Interface variants of a nanobody against a Priestia helix-turn-helix protein

A tyrosine in a loop between two helices marked the binding site on the target, a helix-turn-helix domain-containing protein from Priestia. All structures and binding outcomes described here were computed, and none came from an assay.

Target sequence: MPRPSNKRSKLGRFLEKHGYNRKQLGDMANLNRSTVTRLYNDSSYMPSGSTISKVMKALRKLDPSLKAEDFFDV

Starting nanobody: QLQLVESGGGLVQAGGSLRLSCTASGWVASMGWFRQGPGKEREFVASIYLVRGRTYYADSVKGRFTISRDNAKNTLYLQMNSLKSEDTAVYYCATQLYAKGTLTEVEDVEYWGKGTRVTVSS

Predicted starting complex, target first:
Amino acid sequence: MPRPSNKRSKLGRFLEKHGYNRKQLGDMANLNRSTVTRLYNDSSYMPSGSTISKVMKALRKLDPSLKAEDFFDV
Amino acid sequence: QLQLVESGGGLVQAGGSLRLSCTASGWVASMGWFRQGPGKEREFVASIYLVRGRTYYADSVKGRFTISRDNAKNTLYLQMNSLKSEDTAVYYCATQLYAKGTLTEVEDVEYWGKGTRVTVSS
Repeated sequence: MPRPSNKRSKLGRFLEKHGYNRKQLGDMANLNRSTVTRLYNDSSYMPSGSTISKVMKALRKLDPSLKAEDFFDV
Repeated sequence: QLQLVESGGGLVQAGGSLRLSCTASGWVASMGWFRQGPGKEREFVASIYLVRGRTYYADSVKGRFTISRDNAKNTLYLQMNSLKSEDTAVYYCATQLYAKGTLTEVEDVEYWGKGTRVTVSS
């Protein structure tokens, strides 16, 4: 039986906890599928500042107090 | 596109209980329930922020109604206990996409469900 990824990113774990999926993030942050998959499943992925900004715009619609430092090593 | 699918309404005797469900998935900050009784305007019942988990209730339902969400099923619930004839209404699932203040007024709602009828008989 395949195990769930233990390398799920902080962002991925947060979104799954609250019932948000990859497609929803991609749609809301205007990111393609491959980028969103890396954001969820690759804890070592260092996205560009533009990608981080797009993600944080989407997240702050849910809770304006969220900071990039909560999800990314910046 | 956000889709709201409500269920659980029906006829119940005063003092009884019902649980309403609303299945919705989307990038929404908060969800809630509003209701419209006969000859009345639509009024707030209860709401919940999805990330923070904070809940809000109208004074008329505090202690009797409980709002909750099952995040895995993308389902919002309203558990209604100790029902009174005054609770007779069409109940609407409601969503807000932005976390601006609280989802406690009709004007805060961005998407409505079609409603489910609750009738409380004496």

Residues were numbered sequentially along each chain, not by an antibody scheme. That tyrosine, target Tyr20, lined a largely hydrophobic pocket with Leu15, Gln24, Leu25, Met28, Ala58, Leu59 and Leu62. Each trial edited the best design so far, termed the template.

(1) A99Y enlarged binder Ala99, which lay against target Pro64 and shared a backbone-to-backbone hydrogen bond with Lys61. The edit had a roughly neutral influence on predicted binding and was not kept. Tyr99 retained both contacts, while binder Tyr49 gained hydrogen bonds to target Asp63 and the Leu62 backbone. A main-chain interaction probably depended little on side-chain size.

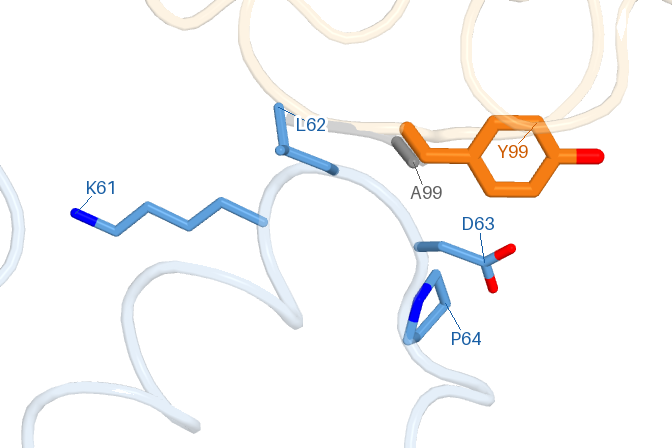
A99Y is shown with the old side chain gray, the new one orange, and target Lys61, Leu62, Asp63 and Pro64 blue. Here and below, any dashes link polar atoms that lie close in one sampled model; the text counts only contacts that most of the models share.

(2) L50W+R52N changed binder Leu50, whose backbone hydrogen-bonded to target His18, and Arg52, which formed a salt bridge with target Asp63. Binding was expected to decrease sharply relative to the template. No reliable pose emerged. Loss of the charge pair or the added bulk could have been responsible.

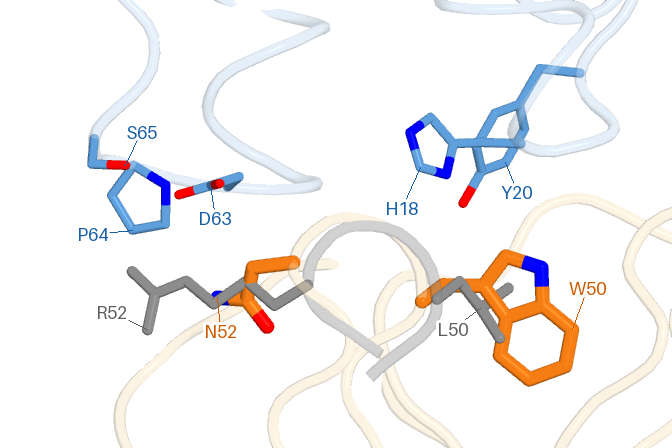
L50W+R52N is shown with target His18, Tyr20, Asp63, Pro64 and Ser65.

(3) W27L+V28D replaced binder Trp27, which touched all eight pocket residues and hydrogen-bonded to the target Ala58 backbone, and Val28, whose backbone bonded to target Tyr20. Swapped into the template, the pair severely impaired predicted binding. The nanobody could not be placed with confidence. Leucine may have underfilled the pocket, or aspartate may have brought charge too near it.

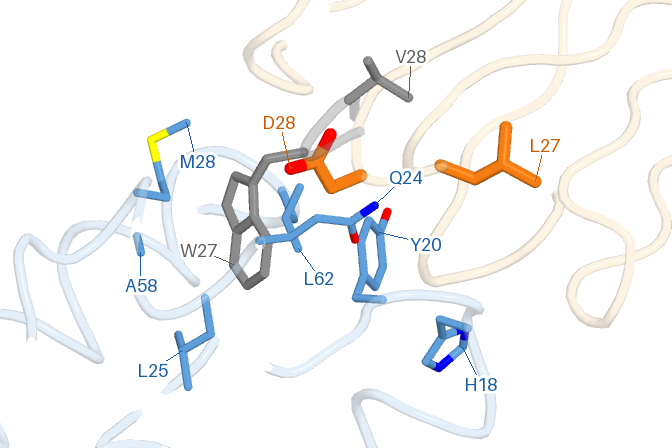
W27L+V28D is overlaid on the template pose near target Tyr20, Met28, Ala58 and Leu62.

(4) Y98L removed the ring of binder Tyr98, which rested against target Lys61. Applied to the template, it strongly disfavored modelled binding. The arrangement of the complex became uncertain. Branched leucine perhaps fitted the aliphatic stretch of the lysine less well than a ring did.

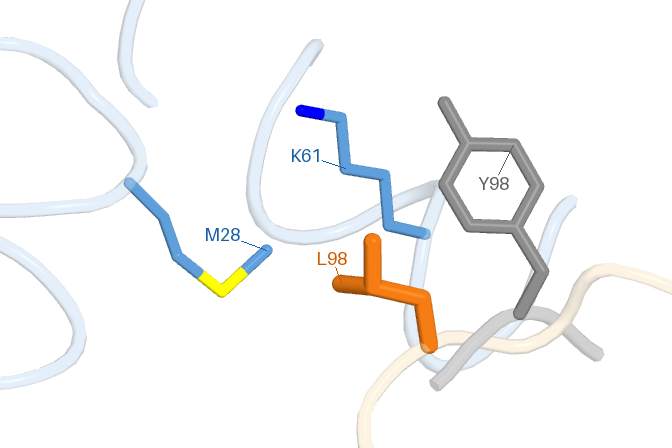
Y98L is shown with target Met28 and Lys61.

(5) W27F+L50I put a smaller aromatic in place of the binder's pocket-filling Trp27 and an isomer in place of Leu50, the partner of target His18. With these edits, the predicted hold on the target loosened greatly. No dependable pose remained. Phenylalanine's missing hydrogen-bond donor was a plausible cause, but this trial did not separate the edits.

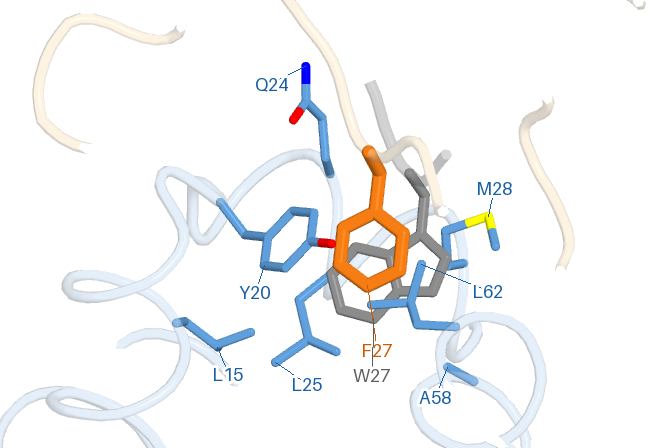
W27F is shown among target Leu15, Tyr20, Met28, Ala58 and Leu62.

(6) W27F+V28F+A99Y altered binder Trp27 in the pocket, Val28 beside target Tyr20, and Ala99 beside target Lys61 and Pro64. The combination was likely a setback for predicted binding. Phe27 occupied the pocket but lost Leu15, Ala58 and Leu59, including the hydrogen bond, which probably explained the decline. The other two positions kept their contacts, and new hydrogen bonds from binder Tyr49 and Arg69 apparently did not compensate.

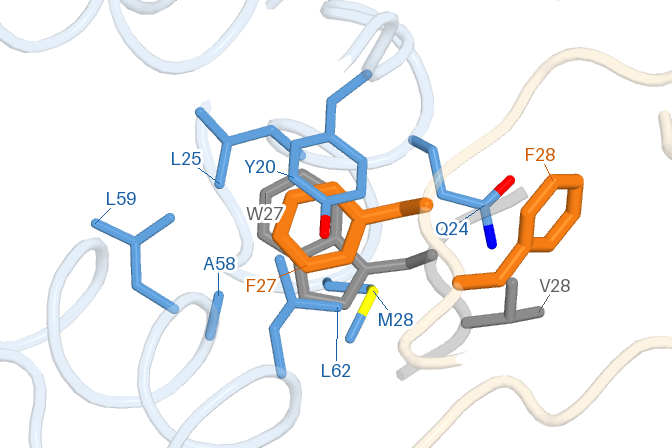
W27F+V28F is shown with target Tyr20, Met28, Ala58, Leu59 and Leu62.

(7) W27F alone exchanged the binder indole that filled the pocket and bonded to target Ala58 for a phenyl ring. The edit heavily disfavored computed binding. No well-defined complex was obtained. Aromatic character was apparently insufficient without tryptophan's size or ring NH, and this edit could by itself have accounted for trial 5.

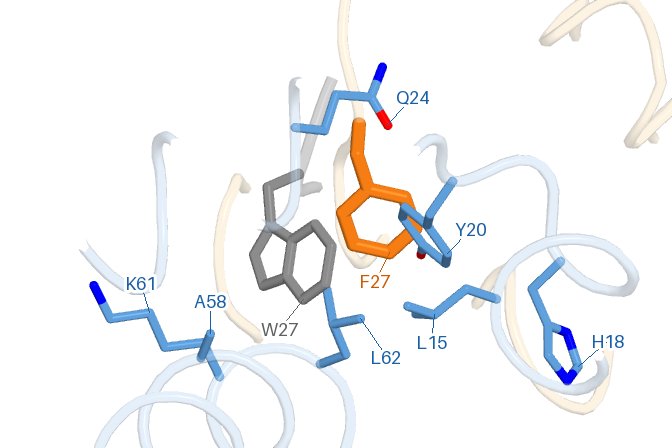
W27F is overlaid on the template pose near target Leu15, Tyr20, Gln24, Ala58 and Leu62.

(8) V28Q+V51L+A99I changed binder Val28, bonded to target Tyr20; Val51, nestled against target Phe14, His18, Leu62 and Asp63; and Ala99, next to target Lys61 and Pro64. Binding was expected to fall far below that of the template. Without a trustworthy pose, contacts could not show which edit was responsible.

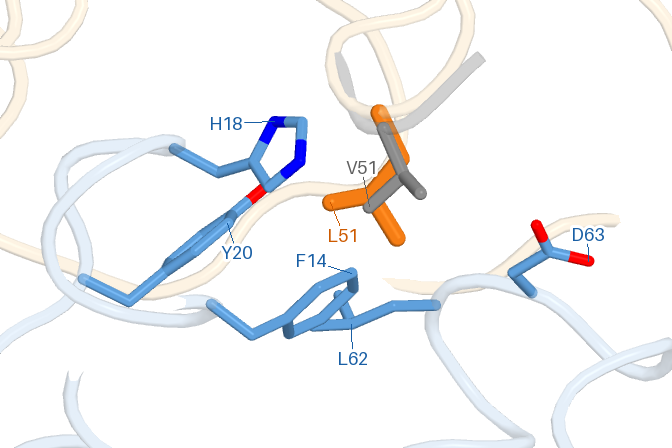
V51L is shown with target Phe14, His18, Tyr20, Leu62 and Asp63.

(9) V28F+E105R enlarged binder Val28, the backbone partner of target Tyr20, and reversed the charge of binder Glu105, which had no consistent target contact. The pair boosted predicted binding and became the template. Phe28 kept the backbone bond, and Arg105 found no steady partner. Binder Ser25 gained a hydrogen bond to target Gln24, while Val51 lost touch with target Leu62. The loop carrying Trp27 may have settled differently, but neither edit could be credited alone.

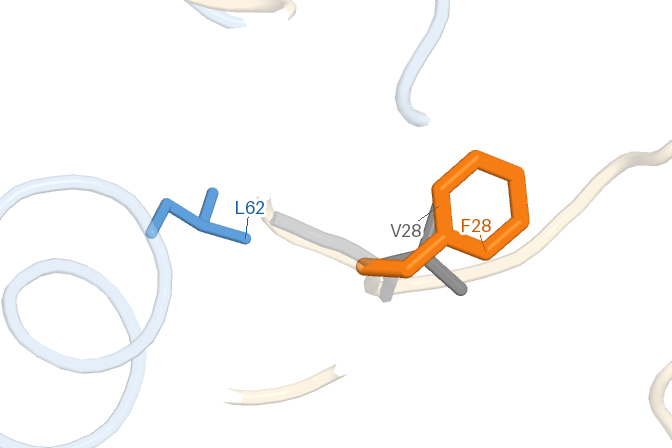
V28F is shown with target Leu62.

(10) L50Y+R52I replaced binder Leu50, bonded through its backbone to target His18, and Arg52, which now engaged target Ser65 as well as Asp63. Applied to the template, the pair strongly disfavored predicted binding. The pose was unresolved. As in trial 2, a bulky ring accompanied removal of the salt bridge, and either could have mattered.

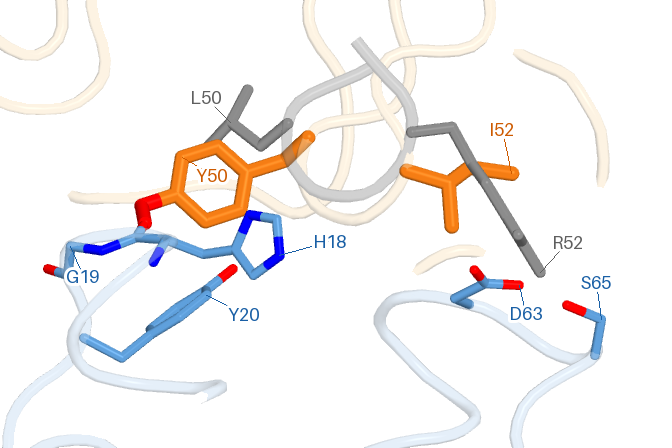
L50Y+R52I is shown with target His18, Gly19, Tyr20, Asp63 and Ser65.

(11) V51S made binder Val51, then touching target Phe14 and Asp63, smaller and polar. With this edit, the modelled hold on the target loosened drastically. No credible placement was found. Serine's hydroxyl was presumably a poor substitute for valine's methyl groups against the Phe14 ring.

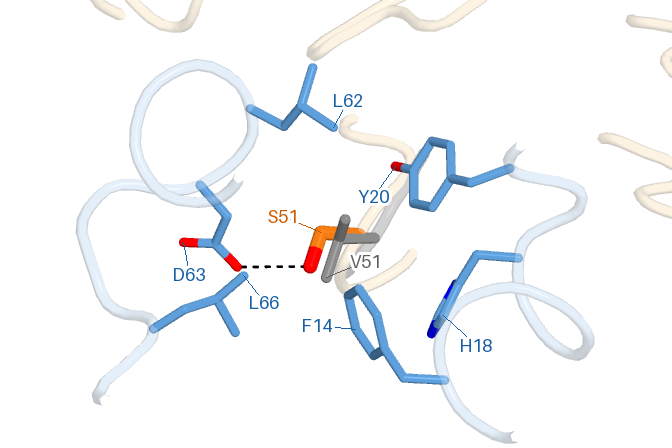
V51S is shown with target Phe14, His18, Leu62 and Asp63.

(12) F28W+R52H changed binder Phe28, backbone-bonded to target Tyr20, and Arg52, the partner of target Asp63 and Ser65. The pair was predicted to be a major setback. Contacts could not be assigned reliably. Histidine, shorter and mostly uncharged, probably could not sustain the salt bridge, although the larger ring at position 28 may also have contributed.

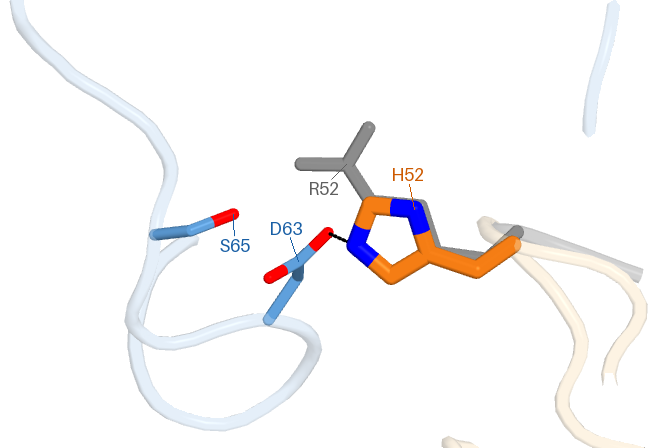
R52H is shown with target Asp63 and Ser65.

(13) F28H+V51L gave binder Phe28, beside target Tyr20, a polar ring and lengthened Val51, beside target Phe14 and Asp63. The edits disfavored predicted binding. His28 preserved the backbone bond. Leu51 touched target Phe14, His18 and Leu62 but left Asp63, and binder Leu50 lost its bond to His18. The longer side chain may have displaced its own loop, though its effect was not isolated.

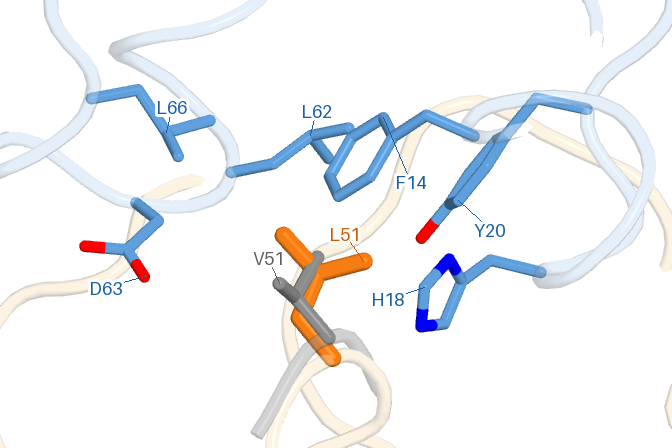
V51L is shown among target Phe14, His18, Leu62, Asp63 and Leu66.

(14) A29Y placed a large ring at binder Ala29, whose methyl group met target Leu62. Binding was expected to drop steeply relative to the template. The model gave no firm orientation, plausibly because tyrosine did not fit so close to the pocket rim.

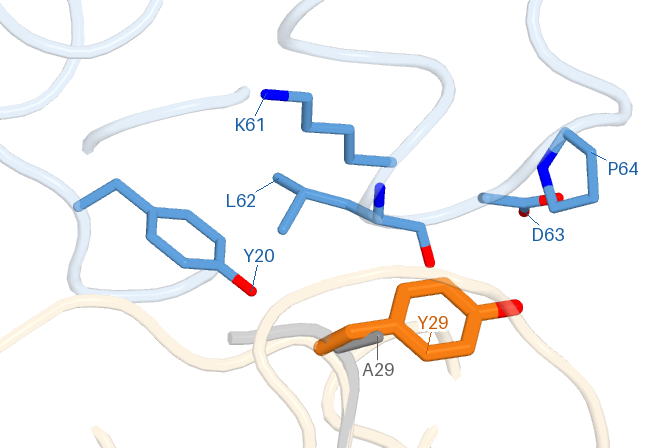
A29Y is overlaid on the template pose near target Tyr20, Lys61, Leu62 and Asp63.

(15) L50I moved the side-chain branch of binder Leu50, whose only contact was its backbone bond to target His18. Swapped into the template, it greatly boosted predicted binding and was carried forward. Ile50 kept that bond and added contact with target Tyr20, while binder Arg69 gained a hydrogen bond to the His18 backbone. Branching nearer the main chain probably suited the tyrosine's surface. In trial 5, W27F had likely masked any such benefit.

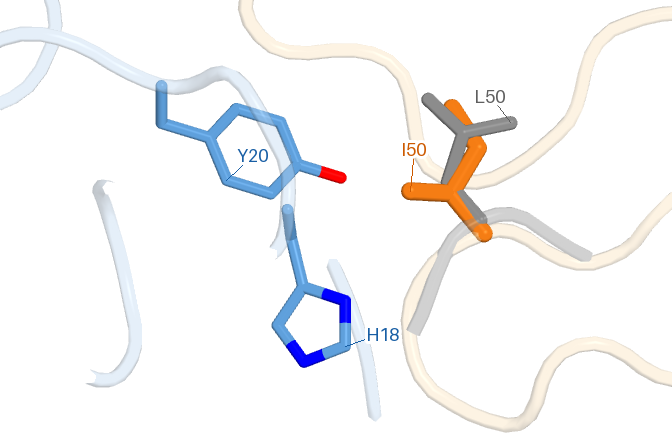
L50I is shown with target His18 and Tyr20.

(16) W27Y substituted a phenol for the indole of binder Trp27, still filling the pocket and bonded to target Ala58. Applied to the template, it severely disfavored computed binding. No convincing pose resulted. Tyrosine offered a hydrogen-bond donor, but presumably at an unsuitable position and on too small a ring.

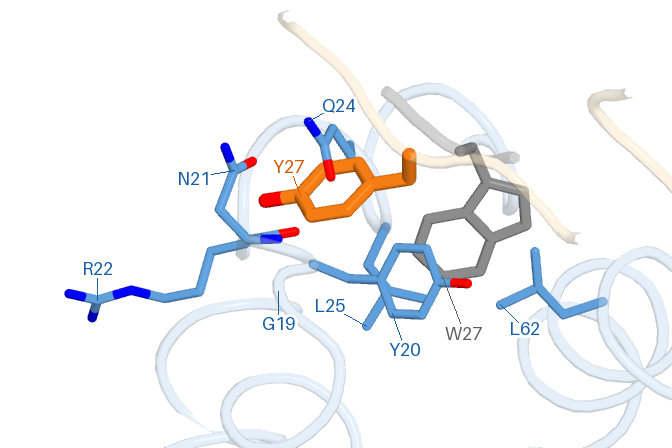
W27Y is overlaid on the template pose near target Tyr20, Gln24, Leu25 and Leu62.

(17) Y98P+A99Y+E110D changed binder Tyr98, against target Lys61; Ala99, against target Lys61 and Pro64; and Glu110, which lacked a steady contact. The predicted hold on the target tightened, and this variant became the template. Pro98 and Tyr99 preserved their predecessors' contacts, and Asp110 stayed unengaged. Binder Leu97 newly reached Lys61, while Tyr49 lost a hydrogen bond to the target Leu62 backbone. Proline may have stiffened the loop in a useful shape, but the gain belonged to the three edits together.

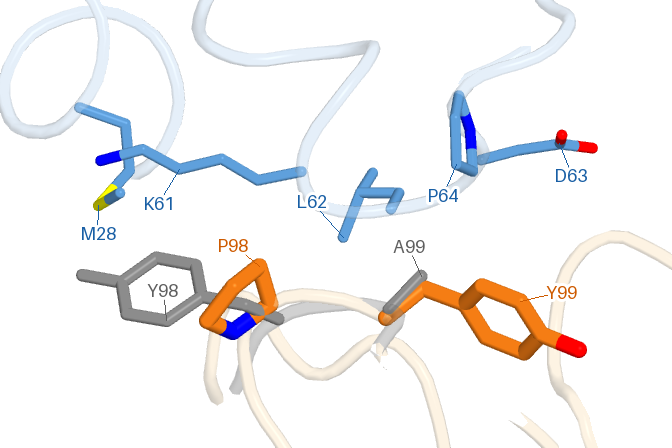
Y98P+A99Y is shown with target Met28, Lys61, Leu62, Asp63 and Pro64.

(18) I50H+V51Y introduced rings at binder Ile50, resting on target Tyr20, and Val51, touching target Phe14 and Asp63. The pair was predicted to be a large setback, and the template was retained. The binding geometry was indeterminate. Larger, more polar side chains probably fitted poorly where compact aliphatic ones had lain.

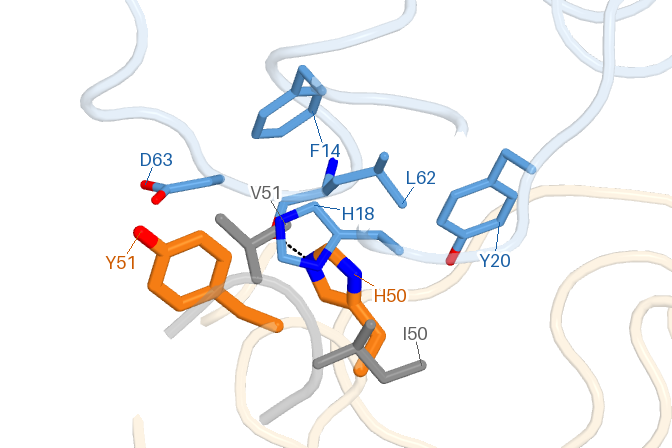
I50H+V51Y is shown with target Phe14, His18, Tyr20, Leu62 and Asp63.

The best design came from trial 17 and carried V28F+L50I+Y98P+A99Y+E105R+E110D. It was predicted to bind far better than the starting nanobody, with a confidently modelled interface.

Final nanobody: QLQLVESGGGLVQAGGSLRLSCTASGWFASMGWFRQGPGKEREFVASIYIVRGRTYYADSVKGRFTISRDNAKNTLYLQMNSLKSEDTAVYYCATQLPYKGTLTRVEDVDYWGKGTRVTVSS

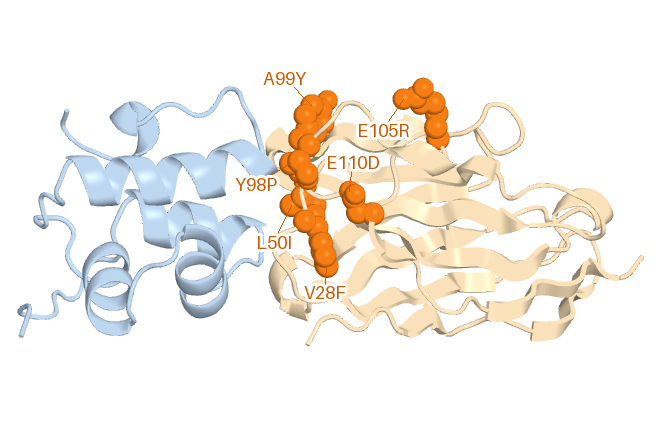
The final complex is shown with the target pale blue, the binder pale orange, and side chains differing from the start as orange spheres.

The predictions favored a binder anchored by tryptophan at position 27, filling the pocket beside target Tyr20 and hydrogen-bonding to the Ala58 backbone. Small Ala29 suited the rim at target Leu62. A second patch called for compact, beta-branched hydrophobes, with Ile50 on target Tyr20 and Val51 on target Phe14, followed by Arg52 pairing with target Asp63 and Ser65. Binder positions 28 and 99 hydrogen-bonded through their backbones and accommodated phenylalanine and tyrosine, respectively, while Leu97 and Pro98 covered target Lys61. Phe28, Pro98 and Tyr99 were favored only in combinations, and no separate benefit was established for Arg105 or Asp110.

The predictions argued against smaller residues at binder position 27, even aromatic ones, and against tyrosine at 29, serine at 51 and leucine at 98. Variants with rings at 50, larger residues at 51 or no arginine at 52 also fared poorly, although those edits always came with others.